Researcher: The target is a limonene-1,2-epoxide hydrolase domain-containing protein from Gammaproteobacteria, possibly one domain of a longer chain. Its sequence: MKVVMEAKVREFLRLFHEVDIDFERVASFLSADARYQAHVPGVEALVGRETIRAELQRQLQLYGQCDFRIINLAFNDHQLFAERRDYVTQNGVRVEVRVNAIFEFNDAAEIINWREYWDMGSVQQQLGISSREMSGYMEQA
The binder is a 92-residue helical minibinder. Its starting sequence: SKKKKKEAYEIVDQMEDLLSLIAKAKNPKEKLKYIMEIEDLLEEFFEVMDGVDPKLESYVVDILVEIVISDDPEEIKKLGDMVVNALIKHIQ

Computed backbone of the complex, before any changes:
Amino acid sequence: MKVVMEAKVREFLRLFHEVDIDFERVASFLSADARYQAHVPGVEALVGRETIRAELQRQLQLYGQCDFRIINLAFNDHQLFAERRDYVTQNGVRVEVRVNAIFEFNDAAEIINWREYWDMGSVQQQLGISSREMSGYMEQA
Amino acid sequence: SKKKKKEAYEIVDQMEDLLSLIAKAKNPKEKLKYIMEIEDLLEEFFEVMDGVDPKLESYVVDILVEIVISDDPEEIKKLGDMVVNALIKHIQ
């Protein structure tokens, strides 16, 4: 299942690089009851394919073209661990985010759990904003 | 041994048949099923060849990932030929 998980994650992440992101196709990688946690531990997990699709669309509407670079991959049975170096533009500032993400899959090769670990303080510092402003950016609709 | 080499060639022939089916697959679920069968055959191949060659395994896995992503039957055939050729070269 390693080949299938790797292929799915690489294509999933590639979709975010498109100028006009196809959020329906992004959502099609998720199971109906998938869980997404944008930041561990500080952000609550969202549950449900459509809830996640809507949140991704909201988050990414204000960003420039994303550049997600996989550095290393590791695998368990139905889990893929991806170390990434991500670049996003936020408020006119190009931000580098060092991310570890975990993707869990069902037997149908759908993502059932997706959670991301990264340093919020590092992002805040690059943006030059207060902790209060940073918390505001992390609020989900 | 000659017996192990013959067995290795038979495993590669089965992989080649599955790669041909992938190029003709009607839906993504069939494609993923065939890729999982190829992963199992690759494990058998390395058992017959007395262990995993990490560079060969990495090369083949990278190509199989590209095959999963591709929607182009001609690209899939070309990538499949690269897998088969690399495995045959390893046997020789």
């Amino acid at each position: 299942m390693k080949v299938v998980m790797e292929a799915k994650v690489r294509e999933f992440l590639r979709l975010f690089h498109e100028v006009d992101i196809d959020f329906e196709r992004v959502a099609s990688f998720l199971s109906a009851d998938a869980r997404y946690q944008a930041h561990v531990p500080g952000v609550e997990a969202l549950v449900g394919r459509e809830t996640i699709r809507a949140e991704l669309q909201r988050q990414l509407q204000l960003y420039g073209q994303c550049d997600f670079r996989i550095i290393n991959l590791a695998f368990n049975d139905h889990q893929l661990f991806a170390e990434r170096r991500d670049y996003v533009t936020q408020n006119g500032v190009r931000v580098e985010v060092r991310v570890n993400a975990i993707f869990e899959f069902n037997d149908a090769a759908e993502i059932i759990n997706w959670r991301e670990y990264w340093d919020m303080g590092s992002v805040q510092q690059q943006l030059g904003i207060s902790s209060r402003e940073m918390s505001g950016y992390m609020e989900q609709a | 041994s000659k017996k192990k080499k013959k067995e290795a060639y038979e495993i590669v022939d089965q992989m080649e048949d599955l790669l041909s089916l992938i190029a003709k697959a009607k839906n993504p679920k069939e494609k993923l099923k065939y890729i999982m069968e190829i992963e199992d055959l690759l494990e058998e191949f390395f058992e017959v060849m007395d262990g995993v060659d990490p560079k060969l395994e990495s090369y083949v896995v990278d190509i199989l990932v590209e095959i999963v992503i591709s929607d182009d039957p001609e690209e899939i055939k070309k990538l499949g030929d690269m897998v088969v050729n690399a495995l045959i070269k390893h046997i020789q």
Where do they meet?

Modeller: On the target, mostly along the helix near the start of the chain: Lys2, Val3, Val4, Glu6, Ala7, Lys8 and Glu11, with Met1 just before it and Ala108 and Ala109 close by. The binder lays its helices 2 and 3 against this. From helix 2, Leu32 and Ile35 touch Val4, Ile35 also reaches Val3, Met36 covers Met1, and the Glu39 side chain hydrogen-bonds to the backbone of Met1, Lys2 and Val3. From helix 3, Val61, Leu64 and Val65 gather around Val3, while Val65 and Val68 reach Ala7. One awkward spot is the binder's Asp62, which sits near the target's Glu6, negative beside negative. All of this is computed: models generated the complexes, and a scoring model predicted from them how each change affects binding. Nothing here was measured.

Researcher: First round: M36N, on helix 2 over the target's Met1. Is it an upgrade over the template for binding?

Modeller: Yes, a large predicted upgrade, so Asn36 joins the template. The contacts don't explain the size of it. Asn36 still touches Met1, as Met36 did, and Glu39 actually loses its contacts with Met1 while keeping those with Lys2 and Val3. Perhaps a smaller, polar side chain simply suits this edge of the site better than a long greasy one.

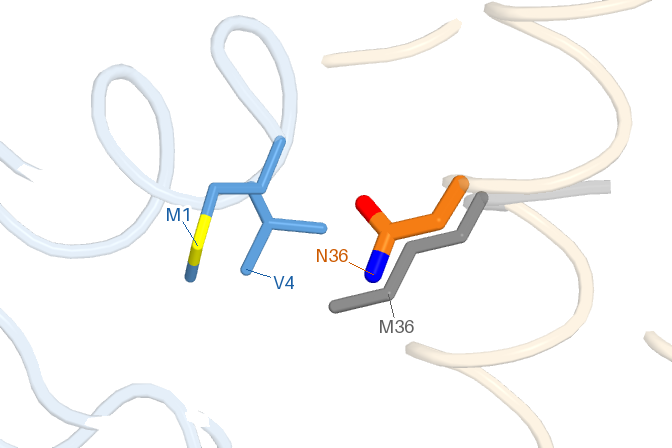
Close-up of M36N, with the old side chain gray, the new one orange and the target's Met1 and Val4 blue. The close-ups each come from a single predicted structure, whose polar contacts are dashed; the text follows the consensus of the predictions, so the two can differ.

Researcher: Next, E39D/V65T, one change on each helix. Does the pair weaken or strengthen binding to the target?

Modeller: It weakens it, by prediction, and the template stays. Asp39 keeps the hydrogen bonds to the backbone of Lys2 and Val3 but no longer packs against Lys2. Thr65 still touches Glu6 and Ala7, as Val65 did, and neighbouring Ile69 picks up Ala7. The shorter acid may cover less of the target, but with two changes together the blame can't be assigned yet.

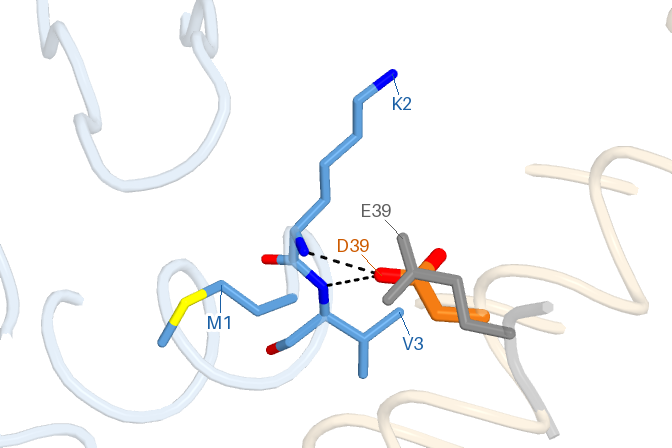
Close-up of E39D from the double change, with the target's Met1, Lys2 and Val3.

Researcher: Now I35L. Ile35 sits on helix 2 against the target's Val3 and Val4. Does the change leave the binder binding better or worse than the template?

Modeller: Much worse, according to the prediction, so Ile35 stays. The model can't settle on a reliable placement for the variant, which leaves no new contacts to read. Leucine is as greasy as isoleucine and the same size, only branched differently, so the likely issue is shape: the fit against the two valines seems to be tight.

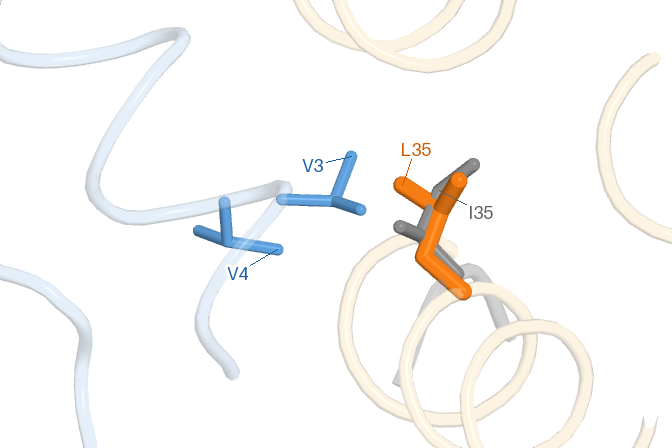
Close-up of I35L, with the target's Val3 and Val4.

Researcher: V68L/I69L, neighbours on helix 3. Val68 touches the target's Ala7, and Ile69 only grazes Ala7 and Glu11. Is this likely to strengthen binding?

Modeller: No, it probably weakens it, and by a lot. The template is unchanged. Again the predicted complex is too uncertain to yield contacts. One or both of the larger leucines may crowd the helix, but this round can't say which.

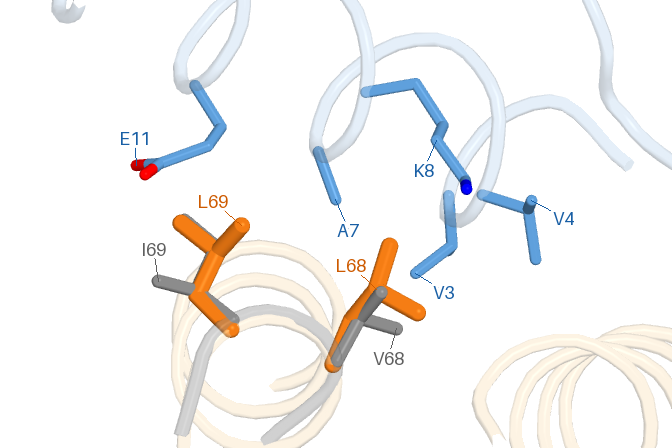
V68L/I69L laid onto the earlier design's pose, with the target's Val3, Val4, Ala7, Lys8 and Glu11.

Researcher: V61Q, on helix 3, where Val61 lies loosely near the target's Val3 and Glu6. Is the variant a poorer binder than the template?

Modeller: Yes, a much poorer binder by prediction, and Val61 is kept. Gln61 does touch Val3, more firmly than Val61 did, so contact alone isn't the measure. A plausible reason is polarity: glutamine has to give up water to sit against a greasy valine and finds no hydrogen bond there in return.

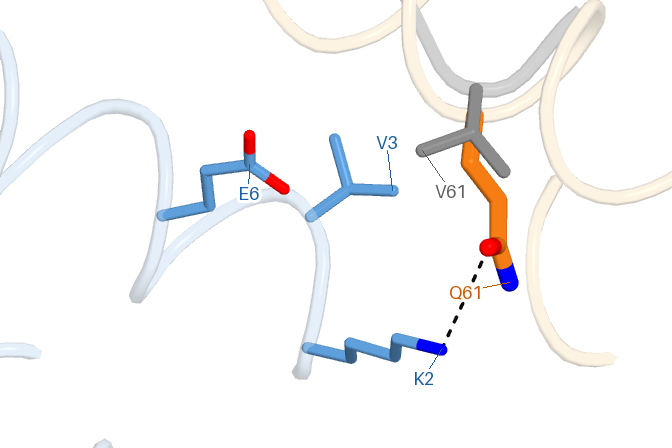
Close-up of V61Q, with the target's Lys2, Val3 and Glu6.

Researcher: E39D by itself, then. What's its likely effect?

Modeller: Likely a loss in binding, so Glu39 stays. The contacts are those of the earlier pair: hydrogen bonds to the backbone of Lys2 and Val3 survive, and the packing on Lys2 goes. The charge is the same and the side chain is one carbon shorter, so reach is the probable problem. This also shows that E39D is enough to cause a loss without V65T, whose own effect remains unknown.

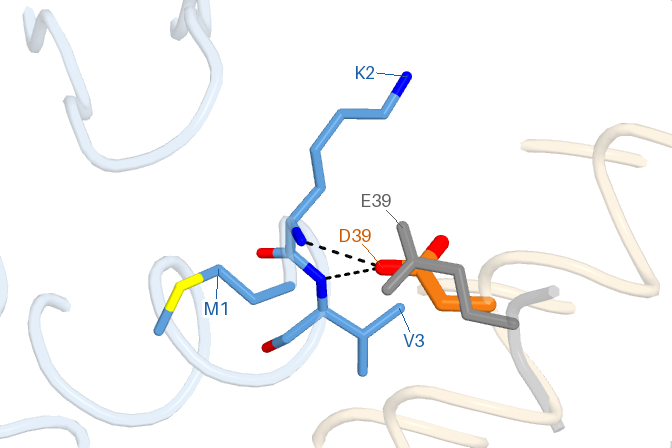
Close-up of E39D as a single change, with the target's Met1, Lys2 and Val3.

Researcher: L64V trims a helix 3 side chain that rests on the target's Val3. Is it an upgrade over the template?

Modeller: No, it's a large predicted downgrade, and Leu64 remains. Val64 still touches Val3, but the surroundings shift: Ile35 lets go of Val3, and Asn36 stops packing on Met1. Asn36 and Glu39 gain hydrogen bonds to the Met1 backbone, which evidently don't compensate in the prediction. The smaller side chain probably fills the space beside Val3 less well.

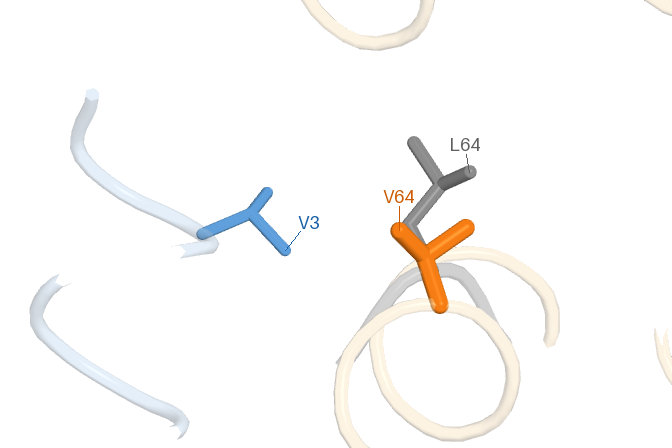
Close-up of L64V, with the target's Val3.

Researcher: A similar trim on helix 2: L32V, at the residue that touches the target's Val4. Does it weaken or strengthen binding?

Modeller: Neither; predicted binding holds steady, and the template keeps Leu32. Val32 stays on Val4 and adds Ala109, while Val61 firms up on Val3. One greasy side chain replaces another, so little changes in kind. This position seems more forgiving than 64.

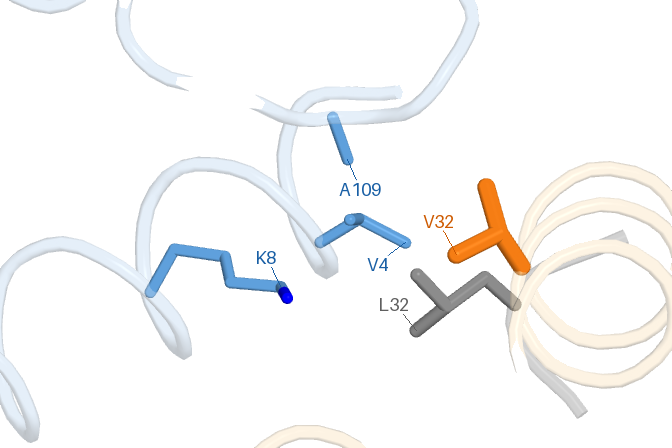
Close-up of L32V, with the target's Val4, Lys8 and Ala109.

Researcher: E39L/V65H. The first removes the acid that bonds to the target's backbone, and the second puts a ring where Val65 meets Glu6 and Ala7. Better or worse than the template?

Modeller: Much worse, the prediction says, so neither is carried forward. No trustworthy pose comes out. Leucine can't make Glu39's hydrogen bonds, which is a likely contributor, but the share due to His65 is unknown.

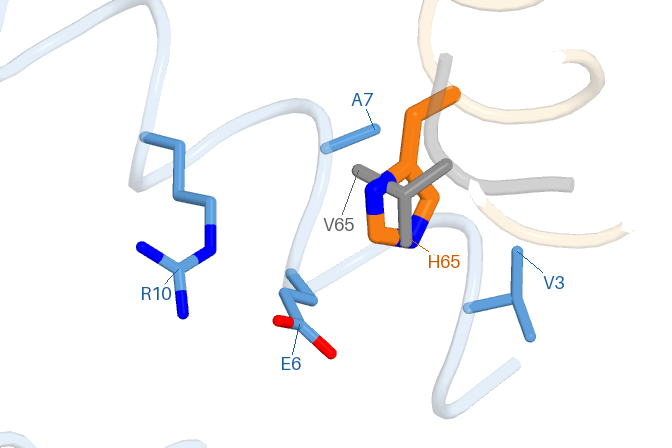
Close-up of V65H from the double change, with the target's Val3, Glu6, Ala7 and Arg10.

Researcher: I35S/V61L: a small polar residue for Ile35, and a larger greasy one for Val61. Is that likely to strengthen binding?

Modeller: No, it probably weakens it greatly, and the template stands. The pose is unreliable here too. Serine would leave much of Ile35's greasy contact with Val3 and Val4 unfilled, which fits the result, though V61L isn't separated from it.

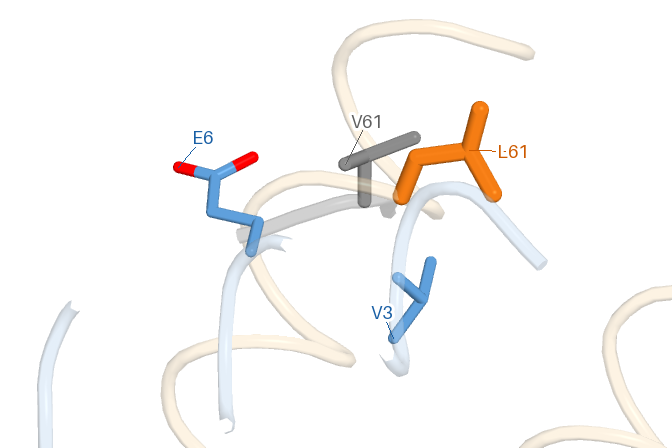
Close-up of V61L from the double change, with the target's Val3 and Glu6.

Researcher: N36M/V65Y restores the original methionine and places a large aromatic on helix 3. Is the variant a poorer binder than the template?

Modeller: Yes, far poorer by prediction, so Asn36 and Val65 stay. It's a useful caution, because Tyr65 gains contacts: Val3 and Arg10, plus a hydrogen bond to Glu6, on top of Glu6 and Ala7. Meanwhile Ile35 loses Val3, and Glu39 gives up Lys2 for a bond to the Met1 backbone. Undoing M36N could account for much of the loss, so tyrosine can't be judged alone.

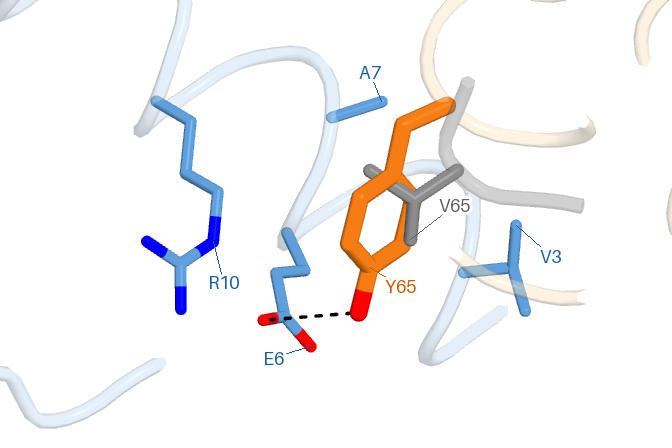
Close-up of V65Y from the double change, with the target's Val3, Glu6, Ala7 and Arg10.

Researcher: I69L without its earlier partner, at the edge of helix 3 near the target's Ala7 and Glu11. What's the likely effect?

Modeller: Likely a gain in binding, and Leu69 enters the template. Where Ile69 only grazed Ala7 and Glu11, Leu69 packs against both, probably because its shape reaches them better. It also recasts the V68L/I69L round: with I69L favorable alone on that same template, V68L becomes the prime suspect for that loss.

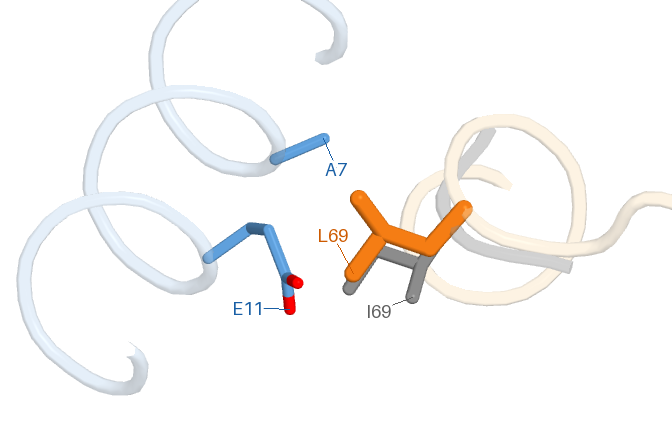
Close-up of I69L, with the target's Ala7 and Glu11.

Researcher: E37Q, on helix 2, removes a negative charge. Is it an upgrade over the template?

Modeller: No, it's a sideways move by prediction, and Glu37 stays. Neither side chain has a lasting contact with the target, so a neutral result is unsurprising.

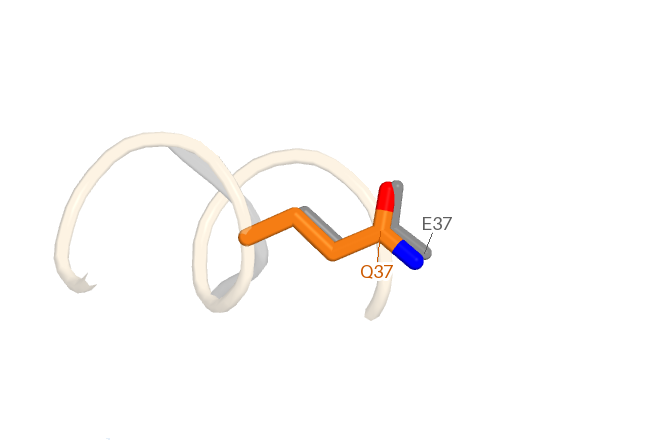
Close-up of E37Q, with no target residue near enough to be drawn.

Researcher: E39L alone now. Does it weaken or strengthen binding to the target?

Modeller: It weakens it severely, by prediction, and Glu39 is retained. The pose is again unsure. Glu39 hydrogen-bonds to the backbone of Lys2 and Val3, and a leucine side chain can't. So E39L is damaging without any help from V65H.

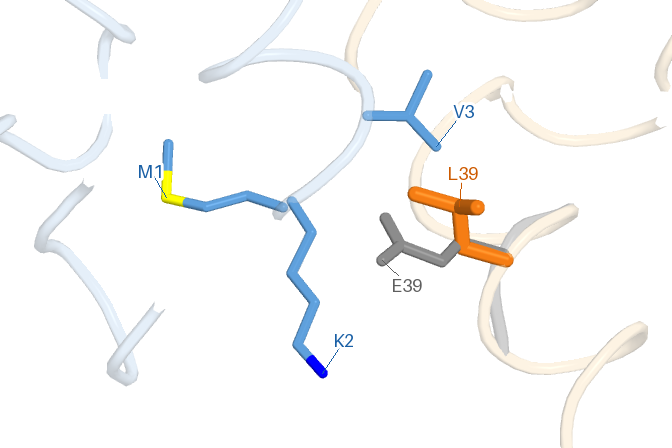
E39L laid onto the earlier design's pose, with the target's Met1, Lys2 and Val3.

Researcher: I35D/E39K puts an acid against the target's valines and flips the charge at 39. Better or worse than the template?

Modeller: Much worse, as predicted binding goes, and the template doesn't move. There's no dependable pose. Both swaps look unfavorable on simple grounds: a charge at 35 faces greasy Val3 and Val4, and a positive Lys39 would sit near the target's Lys2. The round can't divide the loss between them.

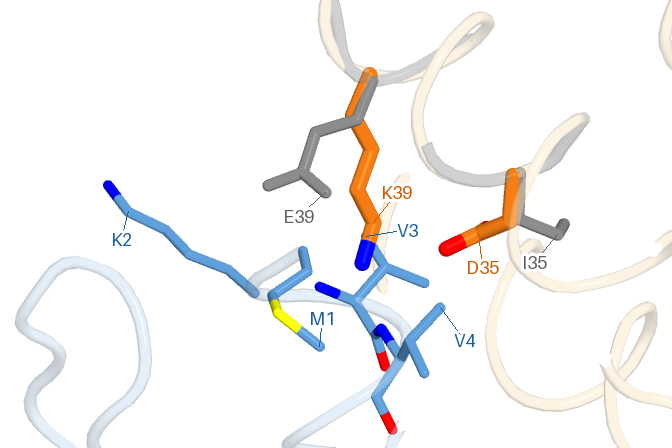
I35D/E39K laid onto the earlier design's pose, with the target's Met1, Lys2, Val3 and Val4.

Researcher: N36Q/V68E lengthens the side chain near the target's Met1 and places an acid over Ala7. Is it likely to strengthen binding?

Modeller: No, it probably weakens it, again by a wide margin. Asn36 and Val68 stay, and the variant has no clear pose. A charged glutamate is a poor match for small, greasy Ala7, which may be part of it. What glutamine does at 36 isn't isolated.

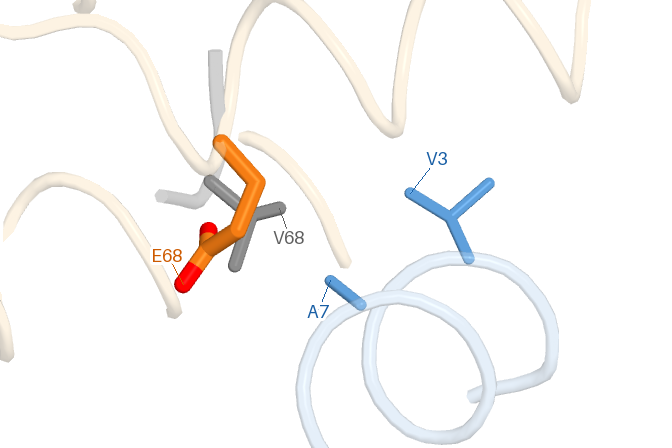
Close-up of V68E from the double change, with the target's Val3 and Ala7.

Researcher: L32D/S58R: an acid on helix 2 near the target's Val4 and Lys8, and a base on helix 3, where Ser58 has no lasting contact. Is the variant a poorer binder than the template?

Modeller: No, it's a better binder by prediction, and both changes are carried forward. Asp32 still touches Val4 and now forms a salt bridge with Lys8, while Arg58 forms one with Glu6. Opposite charges pairing on both helices is the likely reason, though the two changes weren't tested apart.

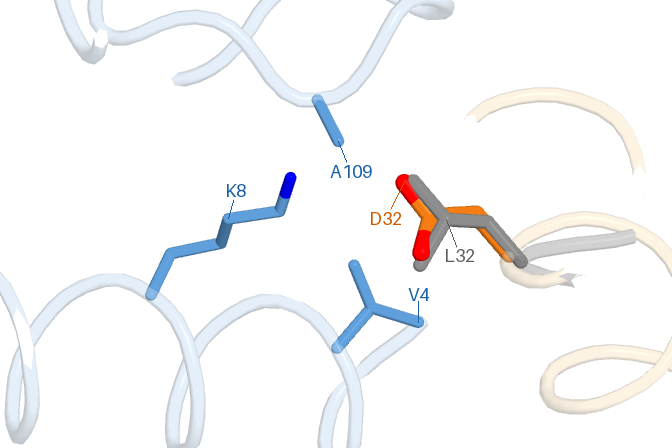
Close-up of L32D from the double change, with the target's Val4, Lys8 and Ala109.

Researcher: So which design is best overall?

Modeller: The one now serving as template, which carries L32D, M36N, S58R and I69L. It is predicted to bind far better than the start. Its sequence: SKKKKKEAYEIVDQMEDLLSLIAKAKNPKEKDKYINEIEDLLEEFFEVMDGVDPKLERYVVDILVEIVLSDDPEEIKKLGDMVVNALIKHIQ

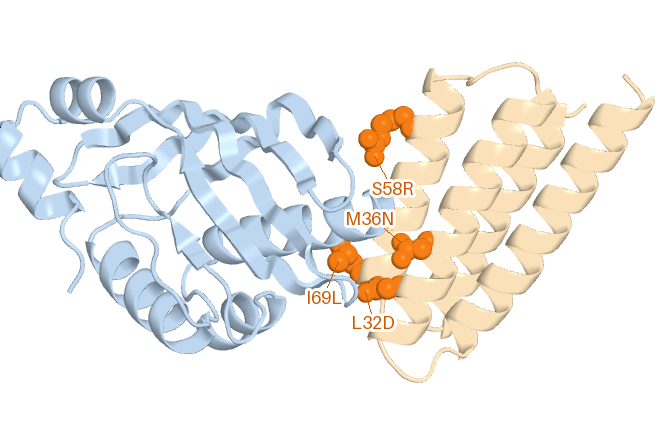
The whole final complex, target pale blue and binder pale orange, with the side chains that differ from the start as orange spheres.

Researcher: What does this target want from a binder?

Modeller: The predictions favor a greasy core with charges matched around it. At the core, Ile35 and Leu64 sit on the target's Val3 and Val4, and swapping either for a close relative is costly. Val61 belongs there too: glutamine is strongly disfavored, while leucine was only seen alongside I35S. Over Ala7, valine at 68 looks best, with leucine and glutamate both suspect from paired changes. Valine at 65 is also the safe choice, though no replacement was tested alone.

Position 39 needs glutamate, with both its acid and its length, to hold the backbone of Lys2 and Val3. Position 36 favors asparagine over methionine, and position 69 favors leucine over isoleucine.

Around the rim, the predictions favor an acid at 32 facing Lys8 and a base at 58 facing Glu6, with the caveat that they arrived together. Asp62 still sits near Glu6, an untested mismatch. What to avoid is polar or charged groups against the valines, small reshapings of the tight core, and counting contacts as proof: Gln61 and Tyr65 both gained some in variants predicted to bind much worse.